Student: The target is a DUF1893 domain-containing protein: MNKIIELLHTEQCSCVISKGEETRVFNQKGIADLYDLVCRCPHFLEGATVADKVVGKAVAALMIKGGIKQLHADVISLSALSLLQKHHLMTAFGTLVPHIKNRSGMDWCPLEKRCNKEESVEGIFALIQDFVKYNLPCTPKE

The starting minibinder is: SEKLSKDQQTLLRYVIQQVGESKAAKDKIMSRMEPEVAEMYFKIADKYKGKSKKELEEILANQ

Predicted structure:
């Protein structure tokens, strides 16, 4: 865990995923990269150790659906923590916040707000699918 | 007797997890909370001061 937390803070990235001897580093492209990973490489996340800078409810749902073993979050929201606790996912964090804020800091992150009333991982996943579909450019894959 | 909000229930689960931990461990977790969250956490911990882990789990289950 400490090695990937160090990598999270020294690289230009938002998320570091370690499984066995493989480490993958993801930069700040929002939820779409993690969503694609869950959909295209479902076994990579299973049993993985993850360090992530900002964990809201949507990211938490993807981590649970991926079956990760352990999560570190620099920043985590109350609703994300609630979901992770319900699913017994080992979680440590730097800072606990009421909710994830948007870029201006004046309102909720749009995805955090959209997921707020959804209590199931599958329901949140469906909301993420809709969000990614309607908020990606015309060519969402390479 | 009073129903807890979802945020309060989330914090109560964390209070339960900290039952039996050292003062240093409890102080450390509170220091990792934004002020608004820390205030909510402290109010929940104080409201149920002296209750056992089992008593707290029953309170949460009755929400």
């Amino acid at each position: 865990m400490n090695k990937i937390i160090e990598l999270l803070h020294t690289e230009q990235c938002s998320c570091v995923i370690s499984k066995g001897e493989e480490t993958r580093v993801f930069n700040q492209k929002g939820i779409a990269d993690l969503y694609d990973l869950v959909c295209r490489c479902p076994h990579f996340l299973e049993g993985a150790t993850v360090a992530d800078k900002v964990v809201g409810k949507a990211v938490a749902a993807l981590m649970i659906k991926g079956g990760i073993k352990q999560l570190h979050a620099d920043v985590i929201s109350l609703s994300a923590l609630s979901l992770l606790q319900k699913h017994h996912l080992m979680t440590a964090f730097g800072t606990l916040v009421p909710h994830i804020k948007n870029r201006s800091g004046m309102d909720w992150c749009p995805l955090e707000k959209r997921c707020n009333k959804e209590e199931s991982v599958e329901g949140i996943f469906a909301l993420i699918q809709d969000f990614v579909k309607y908020n990606l450019p015309c060519t969402p894959k390479e | 007797s009073e129903k807890l909000s979802k945020d309060q229930q989330t914090l109560l689960r964390y209070v339960i997890q900290q039952v039996g931990e050292s003062k240093a461990a409890k102080d450390k977790i509170m220091s990792r909370m934004e002020p608004e969250v820390a205030e909510m956490y402290f109010k929940i911990a104080d409201k149920y001061k002296g209750k056992s882990k089992k008593e707290l789990e029953e309170i949460l289950a009755n929400q």

All structures and binding effects here are computed rather than measured, and may be mistaken.

The first trial is R32D. The binder's Arg32, in helix 2, rests against target Phe93 and Gly94 and shares a backbone hydrogen bond with Leu96. With this mutation, would the complex be more or less stable?

Tutor: Less stable, by prediction, so the start remains the incumbent, our best design so far. Asp32 keeps the backbone bond and the Phe93 contact but loses Gly94. A short, negatively charged side chain may be costly to shield from water beside that aromatic residue.

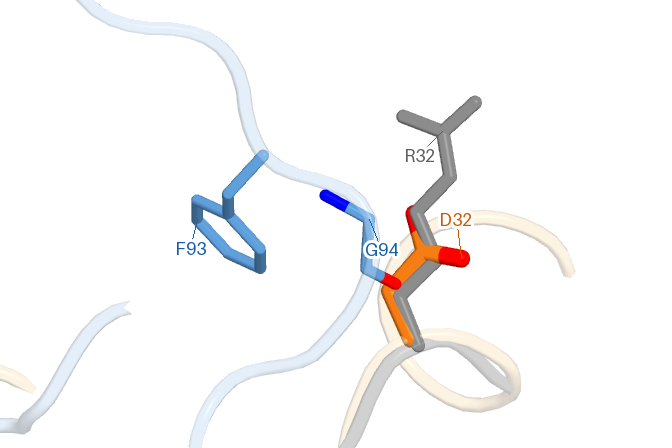
R32D is shown with the old side chain in gray, the new one in orange, and target Phe93 and Gly94 in blue. In every panel, a dashed line is a polar contact in that particular model; the text goes by what most predictions agree on, which may be fewer bonds.

Student: The binder's Thr10, in helix 1, touches target Leu81. Does T10L compromise binding?

Tutor: No, it is a predicted improvement and becomes the incumbent. Leu10 keeps Leu81 and adds Leu78 and Ser82 on the same target helix, although binder Arg32 loses Gly94. Leucine probably covers this largely hydrophobic patch better than the shorter, polar threonine.

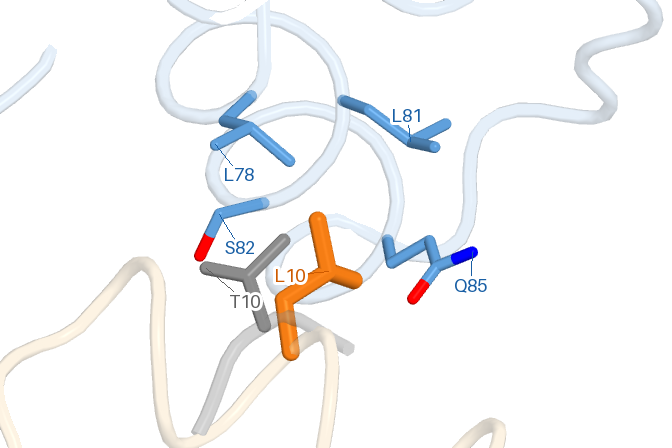
T10L is shown with target Leu78, Leu81, Ser82 and Gln85.

Student: Its neighbour Leu11 lies against target Leu78. How does L11V fare?

Tutor: About equally in the model, so Leu11 stays. Val11 still meets Leu78, suggesting that a smaller hydrophobic residue suffices. Elsewhere, gains and losses may cancel: binder Lys6 forms a salt bridge with target Glu119, for instance, while binder Val37 and Met40 leave Leu78.

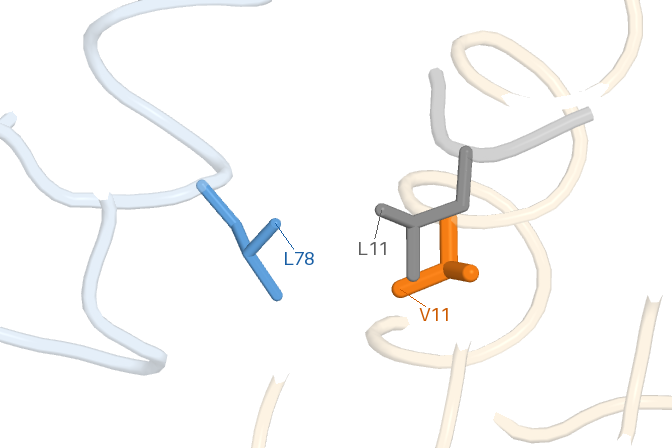
L11V is shown with target Leu78.

Student: The binder's Val37, in helix 3, sits among target Leu78, Leu96, Val97 and Pro98. Were the binder to carry V37W, how would it fare?

Tutor: Far worse than the incumbent, the prediction says. The binder adopts a different pose, in which Trp37 reaches only Pro98. The bulky indole ring probably cannot fit where valine sits.

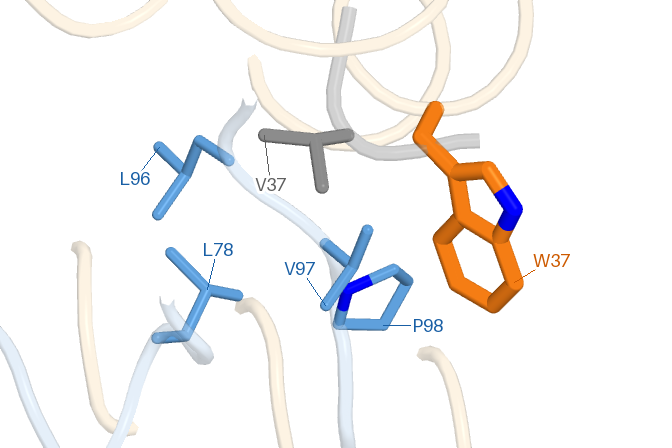
V37W is shown with target Leu78, Leu96, Val97 and Pro98.

Student: The binder's Leu10 spans target Leu78, Leu81 and Ser82. If the incumbent acquires L10I, which way does binding move?

Tutor: Downward, as computed. Ile10 retains only Ser82, and a new salt bridge from binder Lys6 to target Glu119 does not compensate. Isoleucine, like threonine, branches at the beta carbon, close to the backbone. That shape may keep it from reaching Leu78, even though it is about as hydrophobic as leucine.

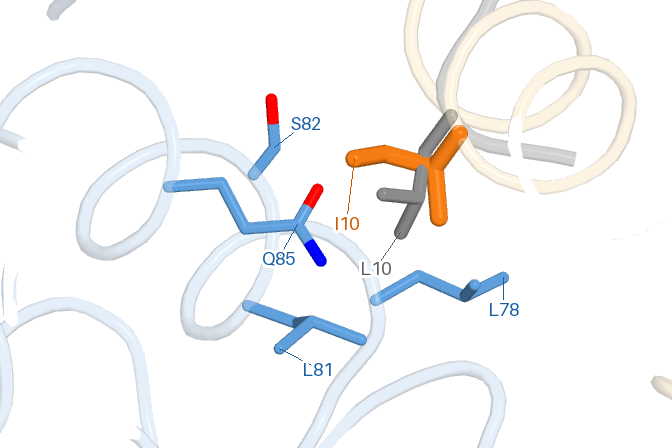
L10I is shown with target Leu78, Leu81, Ser82 and Gln85.

Student: V37G removes the binder side chain that meets target Leu78, Leu96, Val97 and Pro98. Tell me whether it leaves binding better or worse.

Tutor: Neither; predicted binding is about equal, and Val37 stays. Gly37 only grazes Pro98, and the binder shifts. Its Lys6 leans on target Trp108, its Asp7 hydrogen-bonds to that residue, and its Leu10 reaches Pro98, while helix 1 gives up contacts with Leu78 and Leu81. This rearrangement may offset the missing side chain.

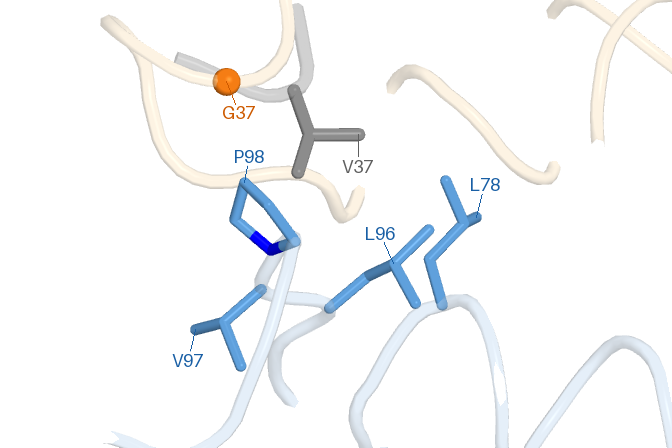
V37G is shown with target Leu78, Leu96, Val97 and Pro98.

Student: V37L puts a somewhat longer side chain in valine's place, between target Leu78 and the Leu96 to Pro98 stretch. Would the complex be more or less stable?

Tutor: Less stable, in the model. Leu37 holds that stretch but loses Leu78. Among other changes, binder Met40 also leaves Leu78 and binder Glu36 leaves Pro98. Taken with tryptophan and glycine, this suggests that the interface adjusts to a gap here more easily than to extra bulk.

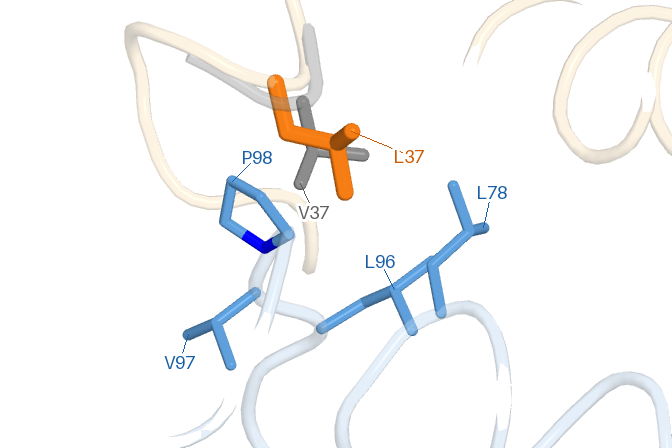
V37L is shown with target Leu78, Leu96, Val97 and Pro98.

Student: L10R places a charge where the binder's Leu10 covers target Leu78, Leu81 and Ser82. Does it compromise binding?

Tutor: No, it is predicted to match the incumbent, which keeps Leu10. Arg10 lies along target Leu78, Ser79 and Ser82, hydrogen-bonds to Asn116 and forms a salt bridge with Glu119. Its long stem, unbranched near the backbone, may stand in for leucine. The polar gains are perhaps cancelled by the target's positive Lys57 nearby, and by binder Val37 and Met40 losing Leu78.

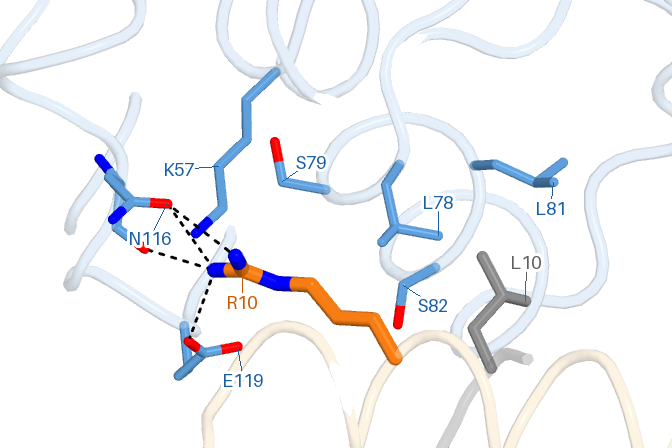
L10R is shown with target Lys57, Leu78, Ser79, Leu81, Ser82, Asn116 and Glu119.

Student: What about L11Q, at the binder's Leu11, which contacts target Leu78? How would that variant fare?

Tutor: It is expected to fare far worse. The prediction cannot place this binder reliably, so there are no new contacts to describe. Since valine is tolerated, the likely problem is polarity: glutamine's amide needs hydrogen-bond partners that a leucine side chain cannot offer.

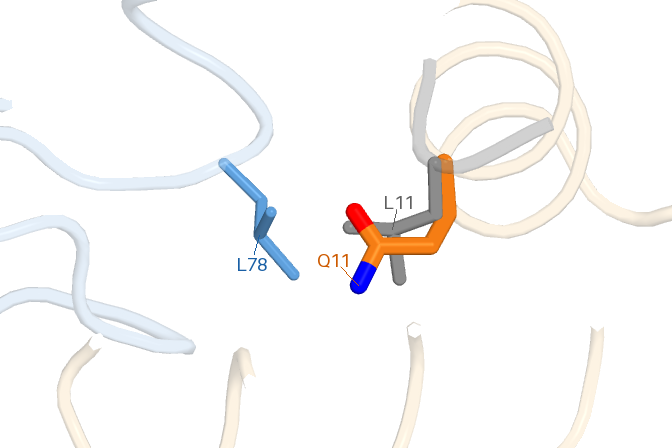
L11Q is shown laid onto the incumbent's pose, with target Leu78.

Student: The binder's Glu36, in helix 3, rests on target Pro98. Supposing the incumbent acquires E36V, where does binding go?

Tutor: Probably nowhere; the prediction stays flat and Glu36 is retained. Val36 also rests on Pro98, so this contact seems not to depend on a charge.

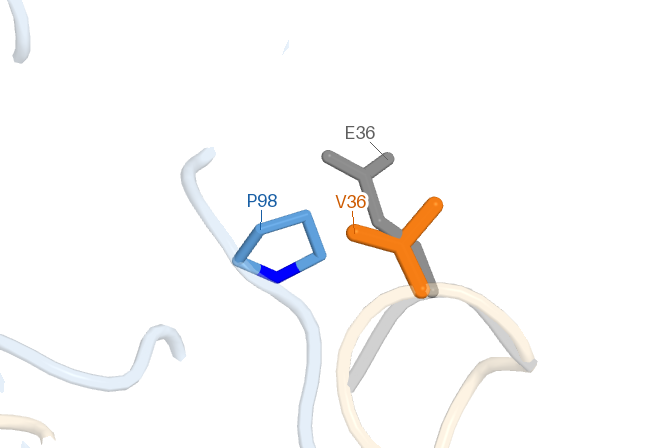
E36V is shown with target Pro98.

Student: In the incumbent, Arg32 touches target Phe93, hydrogen-bonds to its backbone, and pairs backbone to backbone with Leu96. Does R32P leave binding better or worse?

Tutor: Neither; modelled binding is about equal, so Arg32 stays. Pro32 still lies against Phe93 and keeps the Leu96 bond, which proline can accept through its carbonyl. Arginine's length and charge thus look dispensable, and aspartate's poorer showing more likely reflects its own carboxylate.

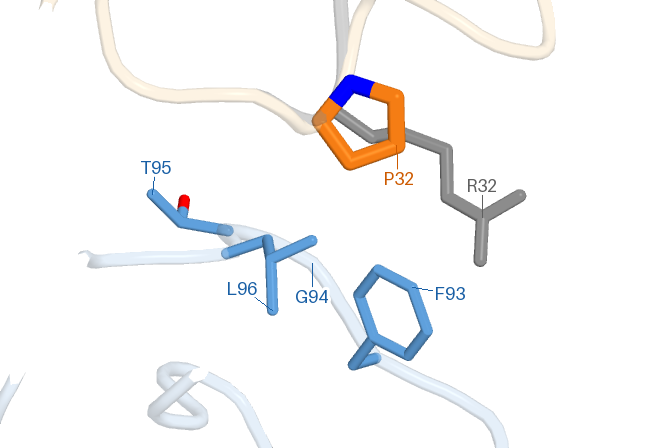
R32P is shown with target Phe93, Gly94, Thr95 and Leu96.

Student: The binder's Asp7, in helix 1, touches target Leu78. If D7L went in, would the complex be more or less stable?

Tutor: About equally stable, as computed, and Asp7 is kept. Leu7 meets both Leu78 and Ser79. The position may be too exposed for added hydrophobic surface to pay off.

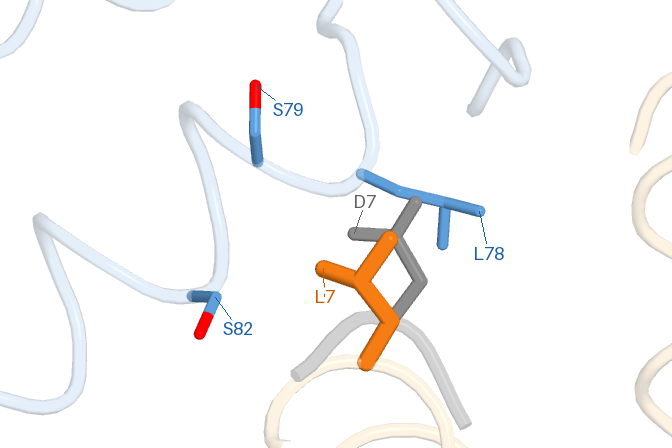
D7L is shown with target Leu78, Ser79 and Ser82.

Student: E36D shortens the binder's Glu36, which leans on target Pro98. Does that compromise binding?

Tutor: No, it matches the incumbent in the prediction, without replacing it. Asp36 hardly reaches Pro98, which suggests that this side-chain contact contributes little.

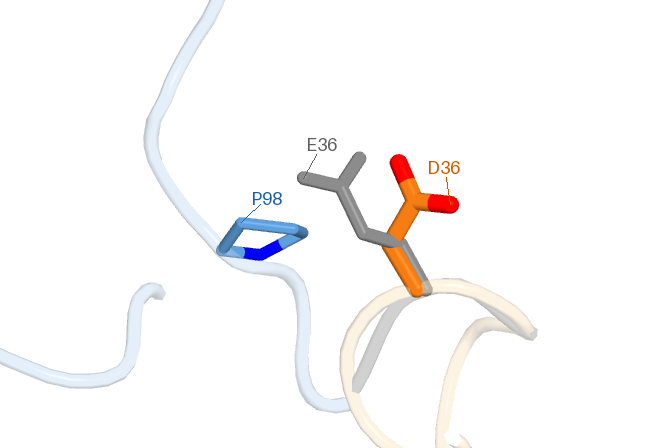
E36D is shown with target Pro98.

Student: The binder's Tyr14, in helix 1, sits against target Leu81. How does Y14I fare?

Tutor: Better, by prediction, and it becomes the incumbent. Ile14 merely brushes target Leu96, so its own contacts do not explain the gain. Elsewhere, binder Arg13 gains a hydrogen bond to target Gln85, and binder Arg32 regains Gly94 while losing its bond to the Phe93 backbone. Removing the large ring may let the surrounding residues settle more comfortably.

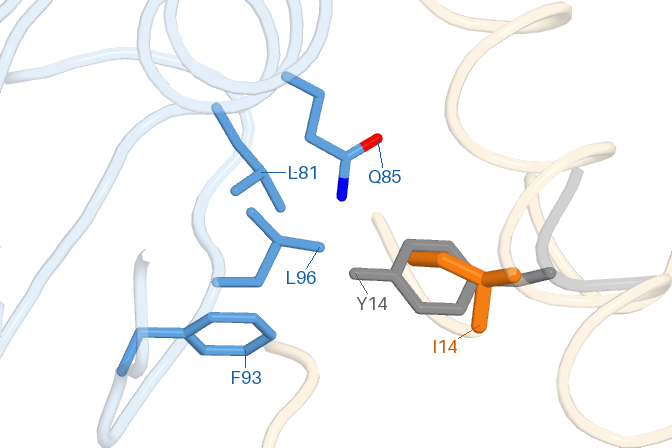
Y14I is shown with target Leu81, Gln85, Phe93 and Leu96.

Student: The binder's Lys49 lies in a loop and makes no lasting contact with the target. Were the binder to carry K49E, how would it fare?

Tutor: On par with the incumbent, in the model, so Lys49 stays. Glu49 does not engage the target either, which probably explains why reversing the charge matters so little.

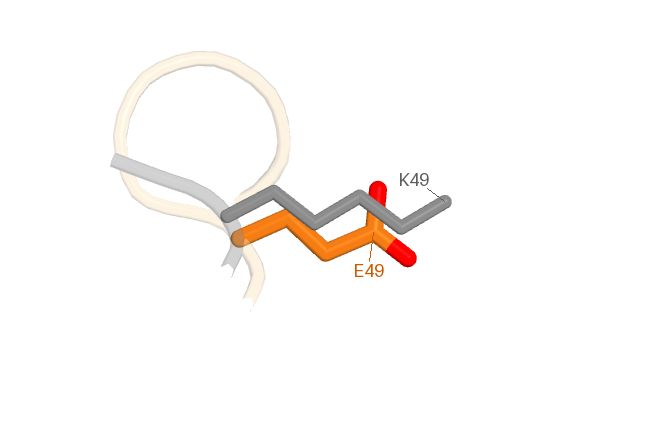
K49E is shown with no target residue close enough to draw.

Student: The binder's Ile44, in helix 3, also lacks a consistent target contact. If the incumbent acquires I44V, which way does binding move?

Tutor: It is predicted to stay flat, and Ile44 is kept. Val44 likewise stays off the interface, and the binder apparently tolerates losing a methyl group there.

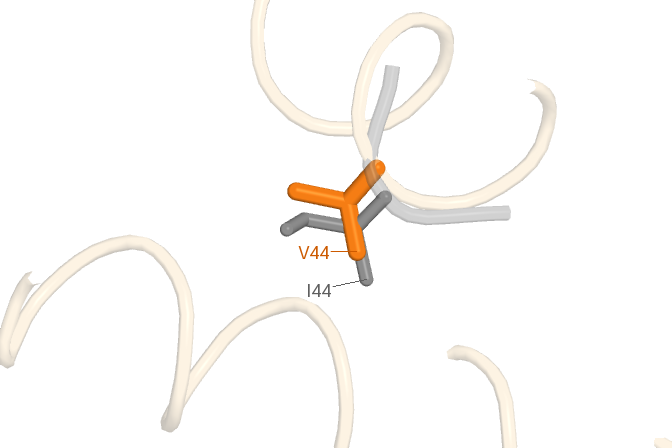
I44V is shown with no target residue near enough to appear.

Student: Which design comes out best overall?

Tutor: The one carrying T10L+Y14I. It is predicted to bind far better than the start, and its interface is modelled with confidence. Its sequence is: SEKLSKDQQLLLRIVIQQVGESKAAKDKIMSRMEPEVAEMYFKIADKYKGKSKKELEEILANQ

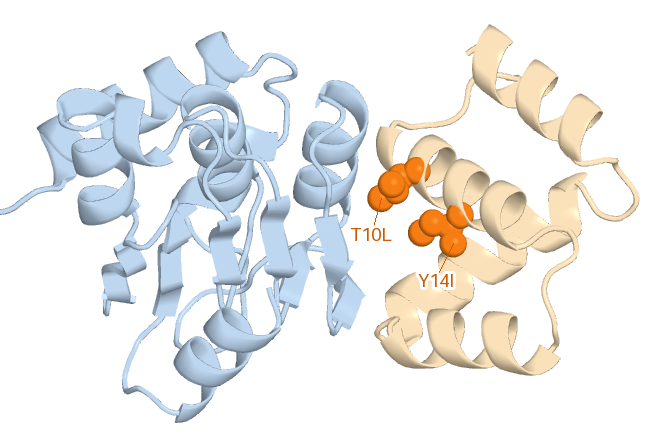
The whole final complex is shown with the target in pale blue, the binder in pale orange, and the T10L+Y14I side chains as orange spheres.

Student: What does this target want from a binder?

Tutor: The predictions favor covering the target helix around Leu78, Leu81 and Ser82, while the backbones of binder residues 32 and 34 hydrogen-bond to Leu96 on the target's strand. Binder position 10 does best with a side chain that reaches Leu78 and has no beta branch, either leucine or arginine. Position 11 needs a hydrophobic residue such as leucine or valine. At 14, isoleucine is preferred to tyrosine. Valine at 37 bridges the target's helix and strand, though glycine is tolerated with a shifted pose. Binder Met40 adds cover on Leu78, and Arg13 bonds to target Gln85.

The predictions disfavor threonine or isoleucine at binder position 10, aspartate at 32 and leucine at 37, and strongly disfavor glutamine at 11 and tryptophan at 37. Positions 7, 36, 44 and 49 look indifferent to the mutations tried.